User: The target is a glutathione S-transferase 1 from Eumeta variegata, and the binder is a 64-residue minibinder.

Target: MRTLVLHGFSASPPVRAVMMVGDMLGLKFEYVEPDLIAGDLAKPEYAAKNPMKTIPLLEDGDFSLSDSHAIVIYLLSKYGADNKEILYPSDHRDRAVLHQRMFFDTGILFPRMRAVTLPAFLGQTSGYTDEQKAQIEDAYGMLEGYLQKSPYVAGNHLTLADICVGATATSLHELIPVDADRFPNTAAWLNRISTEECFVKQNAPGCAALATIIKTNWKKKKGE

Starting binder: MKTRRERAEEILEIFKEVFKEDPELFKKVYGVDLDDIDDDEDPEELVERMLEDAKKVALAILNH

Modelled complex:
């Protein structure tokens, strides 16, 4: 049996999305935690497989793939079996909507989270600004628009879109909480996905870890 | 007014308080054993090194 190797660190929301899909599919990863401080991602062998020098990186034999959105689609397509149609529906319209929600995560939600978290992680900020909060709440409003139409971001049940968007959104919620009065369907959705077994097992610990790191760096900067 | 050393010492106390329940996470992100923070190392230099190490972690995990 071929071994699936996942290079990651669970504080990373994209890594958590891959871990959640692996859990739902019953896949066994050989989990490799690179020494990020030692520069393992910059080593020639790693960079040859992923020129972005990021995690996650999936290896399936001699096939390597980066970016969590591409990885989870690959895993569903190849290993999904009975779960494939549920998590990654084949209907042209349903799939197009699912892909659009994944592009919303990549193009809007995650970059706005990164704008807050990266400077904090670097020790440069003591909290979020009014402008950063406004940008995040603007994205929550877009989520609310999707979730007014269905209980999950891309339809009536959990799909790959909820896993990817959810990994990002749960980390954001720890830092800039969703206002349930303004975004009631988004708040309900967050509660709903947080009780899913894959989120409890594979998302919650890393989500807490990232929040701890960011909030501690905010406290450190405040003390200066 | 606090000195730079006093500020660094306060920062290290914040880290110790927050990460006492997860010293493995602290080592993975900041590159230092939590038990070694009270070492003789200059606290300003230690905090600077910890943040430089954390930068490498951030660049890996806050991207796809």
């Amino acid at each position: 049996m071929r071994t699936l190797v996942l290079h990651g660190f669970s504080a990373s929301p994209p890594v958590r999305a891959v871990m959640m899909v692996g859990d739902m599919l019953g896949l066994k990863f050989e989990y490799v935690e690179p020494d990020l401080i030692a520069g393992d991602l910059a080593k020639p062998e790693y960079a040859a497989k992923n020129p972005m020098k990021t995690i996650p990186l999936l290896e399936d034999g001699d096939f390597s793939l980066s970016d969590s959105h591409a990885i989870v689609i690959y895993l569903l397509s190849k290993y999904g079996a009975d779960n494939k149609e549920i998590l990654y529906p084949s209907d042209h319209r349903d799939r197009a909507v699912l892909h659009q929600r994944m592009f919303f995560d990549t193009g809007i939600l995650f970059p706005r989270m990164r704008a807050v978290t990266l400077p904090a992680f670097l020790g440069q900020t003591s909290g979020y600004t009014d402008e950063q909060k406004a940008q995040i709440e603007d994205a929550y409003g877009m989520l609310e628009g999707y979730l007014q139409k269905s209980p999950y971001v891309a339809g009536n049940h959990l799909t790959l879109a909820d896993i990817c968007v959810g990994a990002t959104a749960t980390s954001l919620h720890e830092l800039i909480p969703v206002d349930a009065d303004r975004f009631p369907n988004t708040a309900a959705w967050l509660n709903r996905i947080s009780t899913e077994e894959c989120f409890v097992k594979q998302n919650a610990p890393g989500c807490a870890a990232l929040a701890t790191i960011i909030k501690t760096n905010w406290k450190k900067k405040k003390g200066e | 007014m606090k000195t730079r050393r006093e500020r660094a010492e306060e920062i290290l106390e914040i880290f110790k308080e927050v990460f006492k329940e997860d010293p493995e996470l602290f080592k993975k992100v900041y590159g230092v054993d939590l038990d070694d923070i009270d070492d003789d190392e200059d606290p300003e230099e230690l905090v600077e090194r910890m943040l430089e190490d954390a930068k490498k972690v951030a660049l890996a995990i806050l991207n796809h």

What is the site like?

Reply: It combines target loops, carrying Phe9, Ser12 and Asp67, with helices carrying Leu36, Ile37, Arg114, Leu118, Phe121 and the stretch around Ile213 and Asn217. All structures and binding changes here come from computation, with nothing measured. Each mutant is compared with the parent sequence, the best design so far.

User: What does D53N/A58G/A60K/H64A do?

Reply: It is predicted to bind far more weakly, with no reliable placement on the target. In the parent sequence, binder residues 53, 58 and 60 touch target Ile37, Phe121 and Leu36, respectively. Binder His64 lies against target Pro14, Asp67, His69 and Phe110, which alanine could hardly cover, but no single mutation can be blamed.

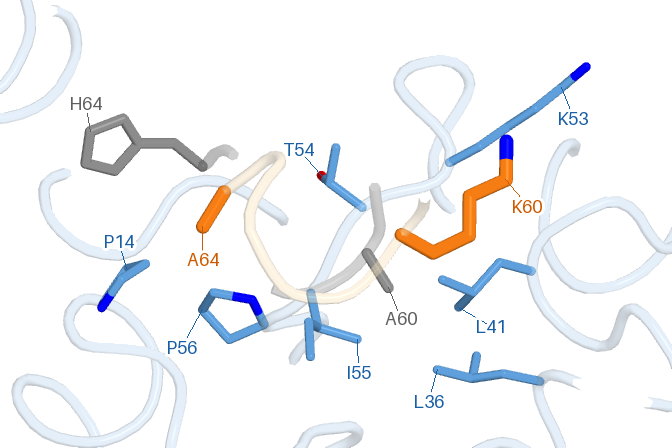
H64A and A60K near target Pro14, Leu36 and Thr54, with old side chains gray, new ones orange and target residues blue. In every panel, a dashed line is a polar contact in that particular model; the discussion ignores those that don't recur across predictions.

User: And A54S?

Reply: Predicted affinity is about the same. Serine rests on target Phe121 as alanine does, and its hydroxyl finds no target partner.

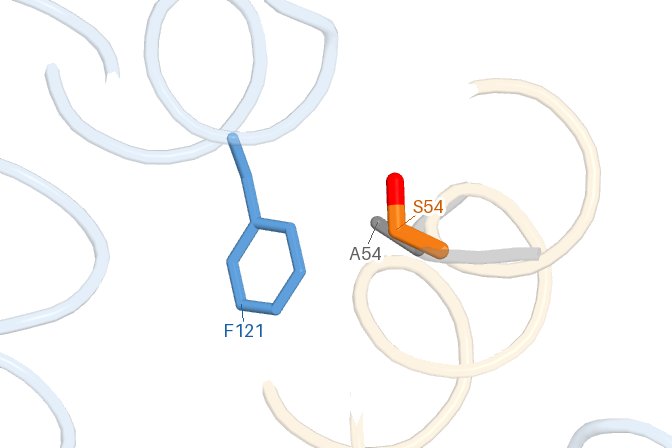
A54S beside target Phe121.

User: How about R4K?

Reply: No real change is predicted. Both residues are positive, and neither steadily contacts the target from this spot in the binder's first helix.

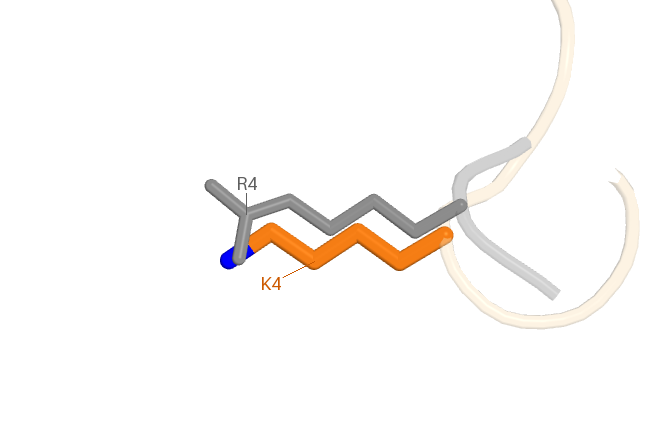
R4K, with no target residue close enough to draw.

User: What about A58G alone?

Reply: It is predicted to bind more tightly, and becomes the parent sequence. Alanine in the binder's third helix presses on target Phe121, whereas glycine only grazes Phe121 and Leu118. Binder Leu59 now reaches Leu118, although binder Val29 and Ala54 ease off Phe121 and His64 loses a hydrogen bond to target Thr54. Glycine usually costs helix stability, so removing the methyl may compensate by letting the helix settle better.

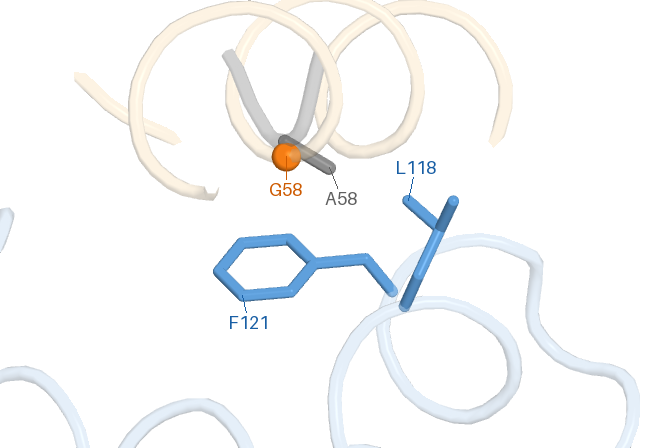
A58G beside target Leu118 and Phe121.

User: How does I11F/D53N/A54S/K55A fare?

Reply: This is a predicted gain, and all four mutations are carried forward. Binder Phe11 covers target Lys219 as well as the Lys220 that isoleucine touches, while binder Asn53 stays on target Ile37. Binder Ser54 hydrogen-bonds to target Asn217 and the Phe121 backbone. Binder Ala55 keeps lysine's contact with target Leu122 and adds a backbone hydrogen bond to Phe121. Since A54S alone is neutral in the starting design, its new bonds may depend on the surrounding changes.

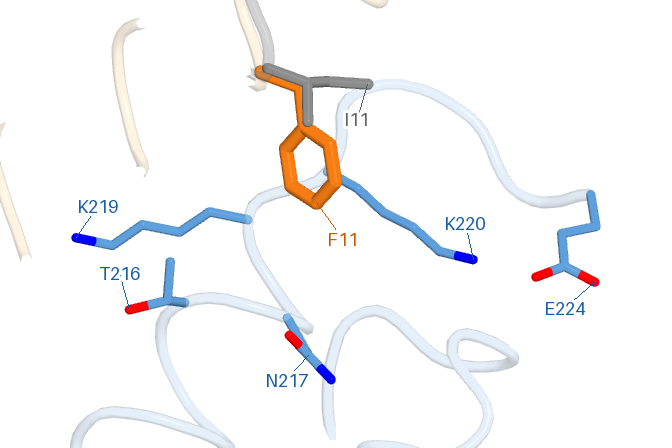
I11F near target Thr216, Lys219 and Lys220.

User: What happens with E10T/F19P/Y30F/G31N?

Reply: Predicted affinity decreases sharply. Proline at binder position 19 gives up phenylalanine's contacts with target Thr212 and Thr216, and may distort the first helix. Binder Phe30 touches target Asn217 but lacks tyrosine's hydrogen-bonding hydroxyl. Binder Thr10 reaches target Gly223, and position 31 still only brushes target Ile37.

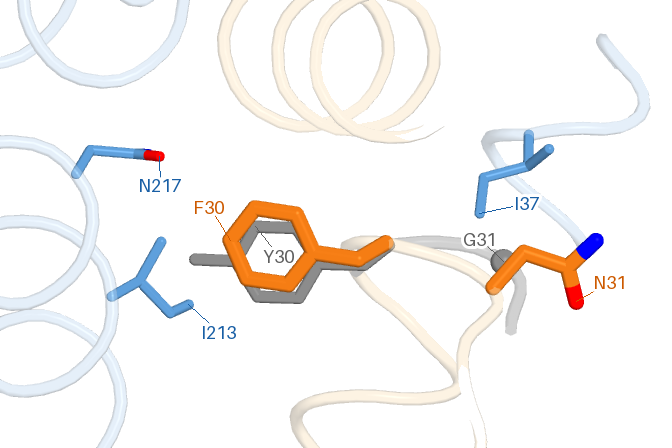
Y30F and G31N near target Ile37, Ile213 and Asn217.

User: And A60K by itself?

Reply: It is predicted to destabilize the complex severely, leaving no dependable binding geometry. Binder Ala60 sits against target Leu36, where a long, charged lysine probably cannot fit. That could also explain the earlier mutant containing A60K.

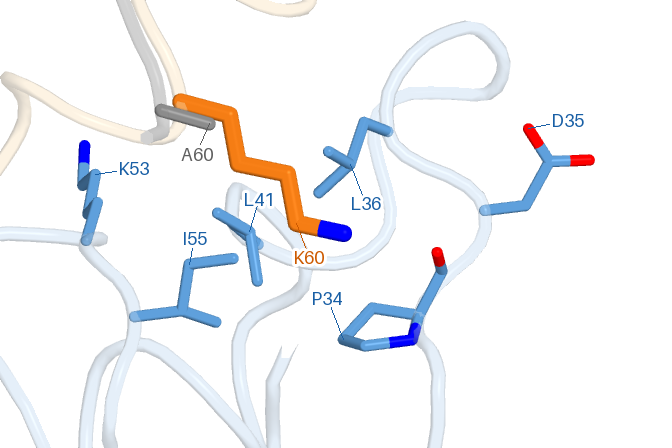
A60K laid onto the parent sequence's pose, near target Leu36, Leu41 and Lys53.

User: What about F11Y/L25R/A55F/L59R?

Reply: A large loss is predicted, and the binder's position becomes uncertain. Binder Leu25 and Leu59 normally meet target Ala209 and Leu118, nonpolar partners that offer arginine's charge nothing. A ring at binder position 55 might also crowd target Phe121 and Leu122.

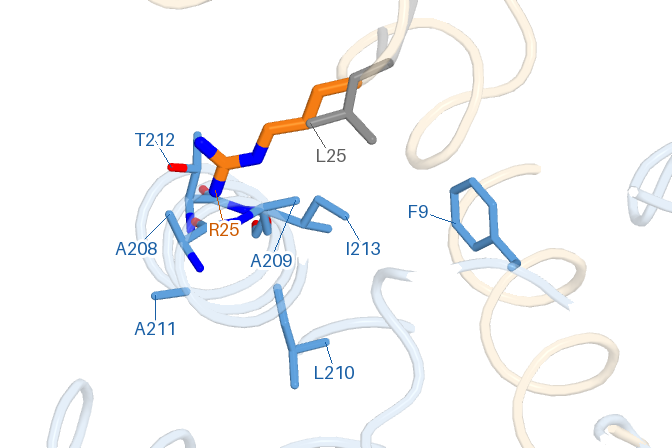
L25R superimposed on the parent sequence's pose, near target Phe9, Ala209 and Ile213.

User: How does L51I/S54M/G58P/L62V do?

Reply: It is expected to hurt badly, and no convincing complex emerges. Methionine cannot reproduce binder Ser54's side-chain hydrogen bonding, and proline tends to break helices. Valine is also shorter than binder Leu62, which spans target Arg114, Thr117, Leu118 and Phe121. Any of these could contribute.

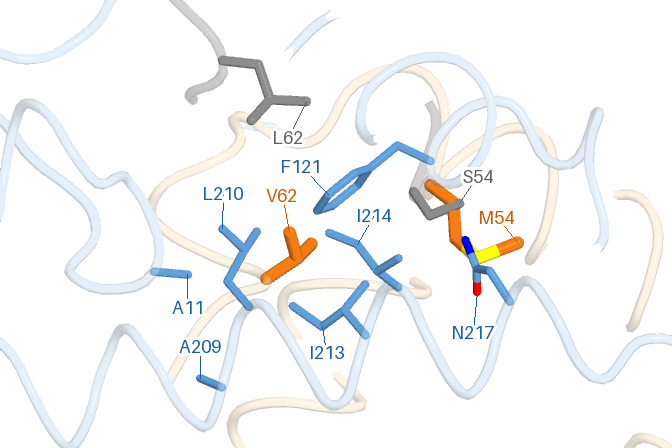
L62V and S54M laid onto the parent sequence's pose, near target Phe121, Ile213 and Asn217.

User: And K28F/V29T/L59S/L62A?

Reply: This mutant is predicted to bind much more weakly. Binder Phe28 gains contact with target Leu36 but forfeits lysine's salt bridge to target Glu33, and binder Thr29 loses target Phe9. Binder Ser59 only skims target Leu118, while Ala62 no longer reaches target Thr117 or Phe121. Thinner hydrophobic packing is a plausible cause.

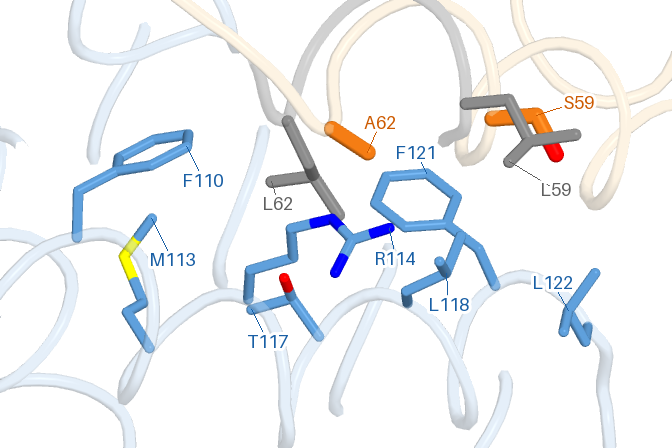
L62A and L59S near target Arg114, Leu118 and Phe121.

User: What does F19Q/L25W/L59F/I61Y do?

Reply: Predicted affinity drops steeply, with no trustworthy docked arrangement. Binder Ile61 nestles among target Phe9, Ala11, Ser12 and Phe121, where tyrosine may be too large. Two other binder leucines also become bulky rings, so crowding is possible in several places.

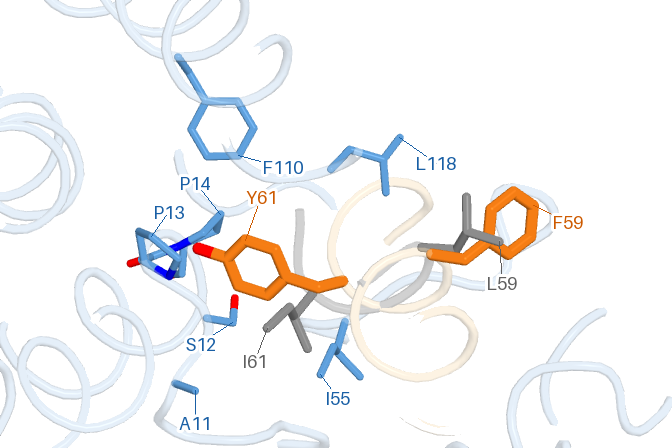
I61Y and L59F overlaid on the parent sequence's pose, near target Ala11, Ser12 and Leu118.

User: What about R7D/S54F/I61N/H64T?

Reply: It is predicted to destabilize the complex greatly, and the binding mode is unresolved. Binder Arg7 has no steady target contact to lose. The other mutations remove the binder's Ser54 hydroxyl, nonpolar Ile61 side chain and His64 ring, which are likelier causes. In the parent sequence, His64 also hydrogen-bonds to target Asp67 and Ser68.

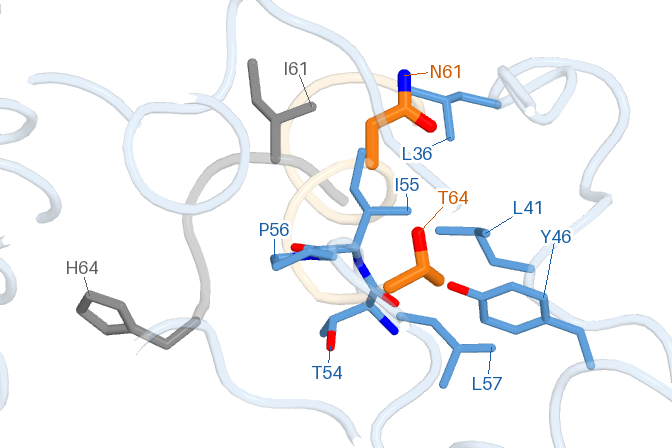
H64T and I61N laid onto the parent sequence's pose, near target Leu36, Thr54 and Ile55.

User: And M1K?

Reply: Predicted binding is essentially unchanged. The binder's first residue makes no lasting target contact as either methionine or lysine.

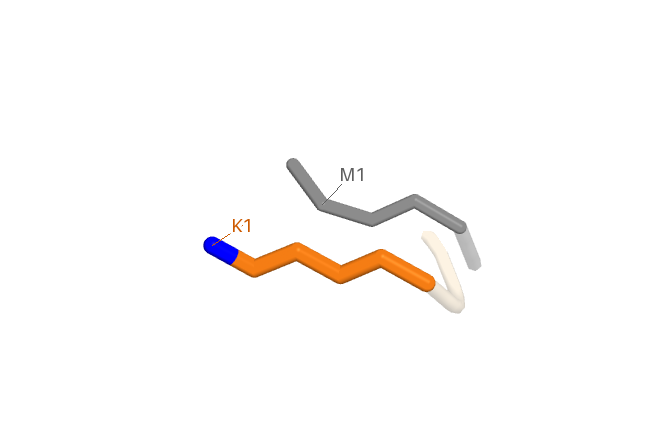
M1K, with no target residue near enough to show.

User: What does R4K do in this parent sequence?

Reply: It is again predicted to be neutral. Binder position 4 remains outside the interface, and arginine stays.

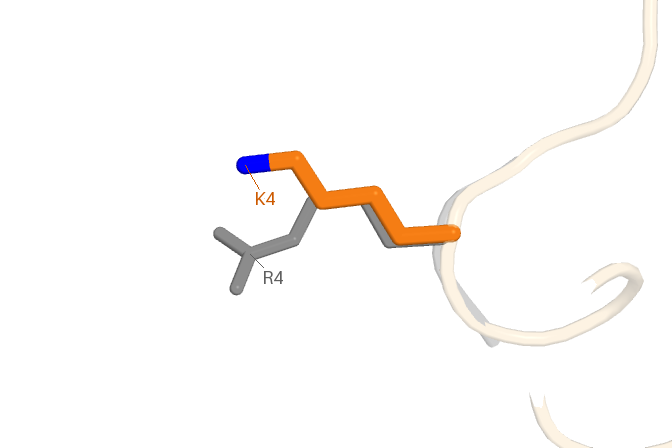
R4K, with no target residue within drawing range.

User: How does F11M/F19Y/Y30R/N53V fare?

Reply: The predicted loss is large. Binder Met11 trades target Lys219 for Thr216, and binder Tyr19 leaves target Thr212 and Thr216. Binder Arg30 still hydrogen-bonds to target Asn217 and adds a bond to the Ile213 backbone, while binder Val53 stays on target Ile37. Those contacts apparently cannot offset losses that also include binder Val57's packing on target Phe9.

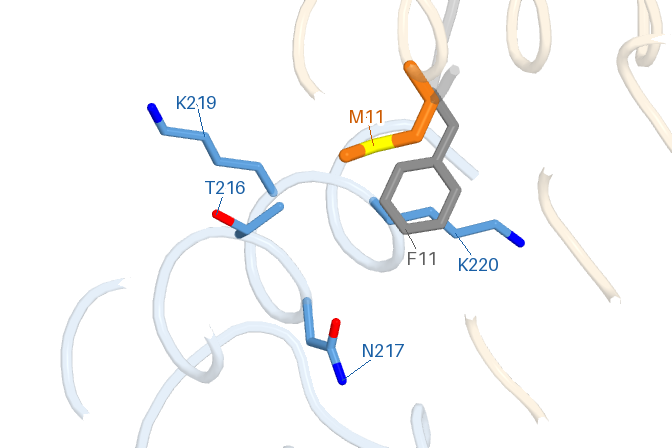
F11M near target Thr216, Lys219 and Lys220.

User: And V29L?

Reply: It is expected to hurt. Leucine in the binder's second helix touches target Phe9 and Ile213 just as valine does, so its own contacts do not explain the result. The extra bulk may shift its neighbors, since binder Leu25 loses target Ala209 and binder Val57 loses Phe9.

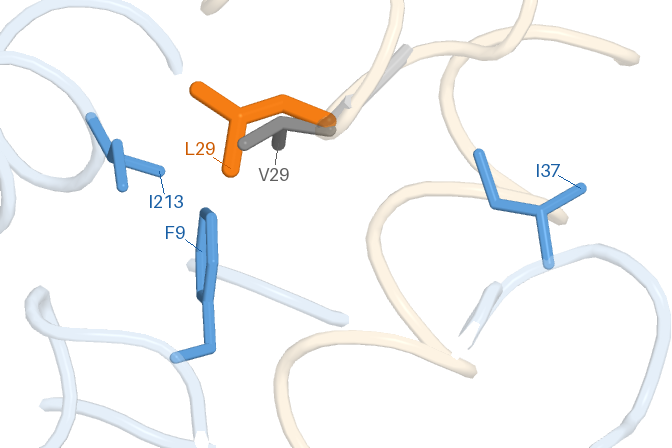
V29L near target Phe9, Ile37 and Ile213.

User: What about F15M/Y30L/A55Q/L59E?

Reply: It is predicted to bind far more weakly. Binder Met15 keeps target Thr216, but binder Leu30 loses the hydrogen bond to target Asn217. Binder Gln55 still touches target Leu122 but loses the backbone bond to Phe121. Binder Glu59 stays on target Leu118 and forms a salt bridge with Arg114, which is not enough to rescue the combination.

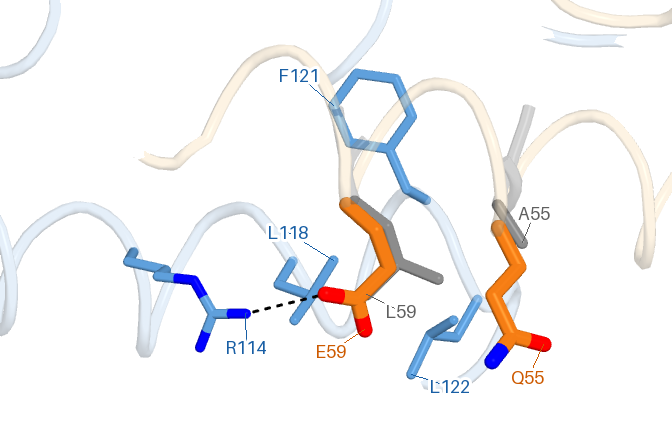
A55Q and L59E near target Arg114, Leu118, Phe121 and Leu122.

User: Which design comes out best?

Reply: The one carrying I11F/D53N/A54S/K55A/A58G. It is predicted to bind more tightly than the starting binder, with a confidently modelled interface.

Final binder: MKTRRERAEEFLEIFKEVFKEDPELFKKVYGVDLDDIDDDEDPEELVERMLENSAKVGLAILNH

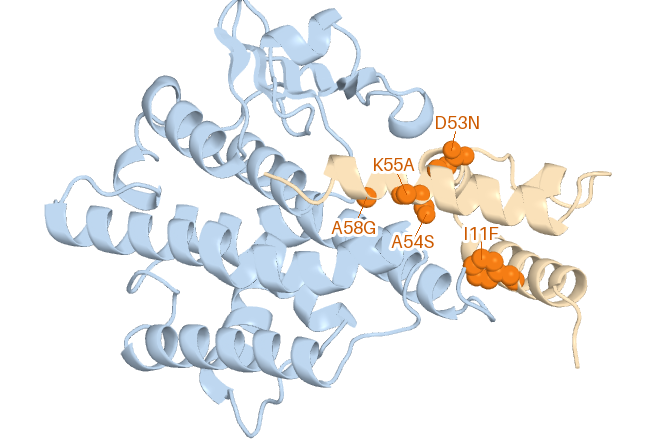
The whole final complex, with the target pale blue, the binder pale orange and side chains that differ from the start as orange spheres.

User: So what does this target want from a binder?

Reply: The predictions favor a closely fitted third helix and tail, with small residues where the binder meets target Phe121 and Leu36: Ser54, Ala55, Gly58 and Ala60. Around them, binder Val57, Leu59, Ile61 and Leu62 supply medium-sized hydrophobic side chains for target Phe9, Leu36, Leu118 and Phe121, and binder His64 reaches target Asp67, Ser68 and His69.

They also favor aromatic rings at binder positions 11, 15 and 19 along the target's Thr212 to Lys220 stretch, and compact Val29 against target Phe9 and Ile213. The favored polar pairings are binder Lys28 with target Glu33, and binder Tyr30 and Ser54 with target Asn217.

The clearest things to avoid are lysine at binder position 60 and leucine at 29, each a predicted loss alone. Prolines in helices, bulk at 54 or 55, and replacing Ile61, Leu62 or His64 also look unfavorable, though that evidence comes only from combined mutations. Conservative or surface changes such as R4K and M1K are expected to make little difference.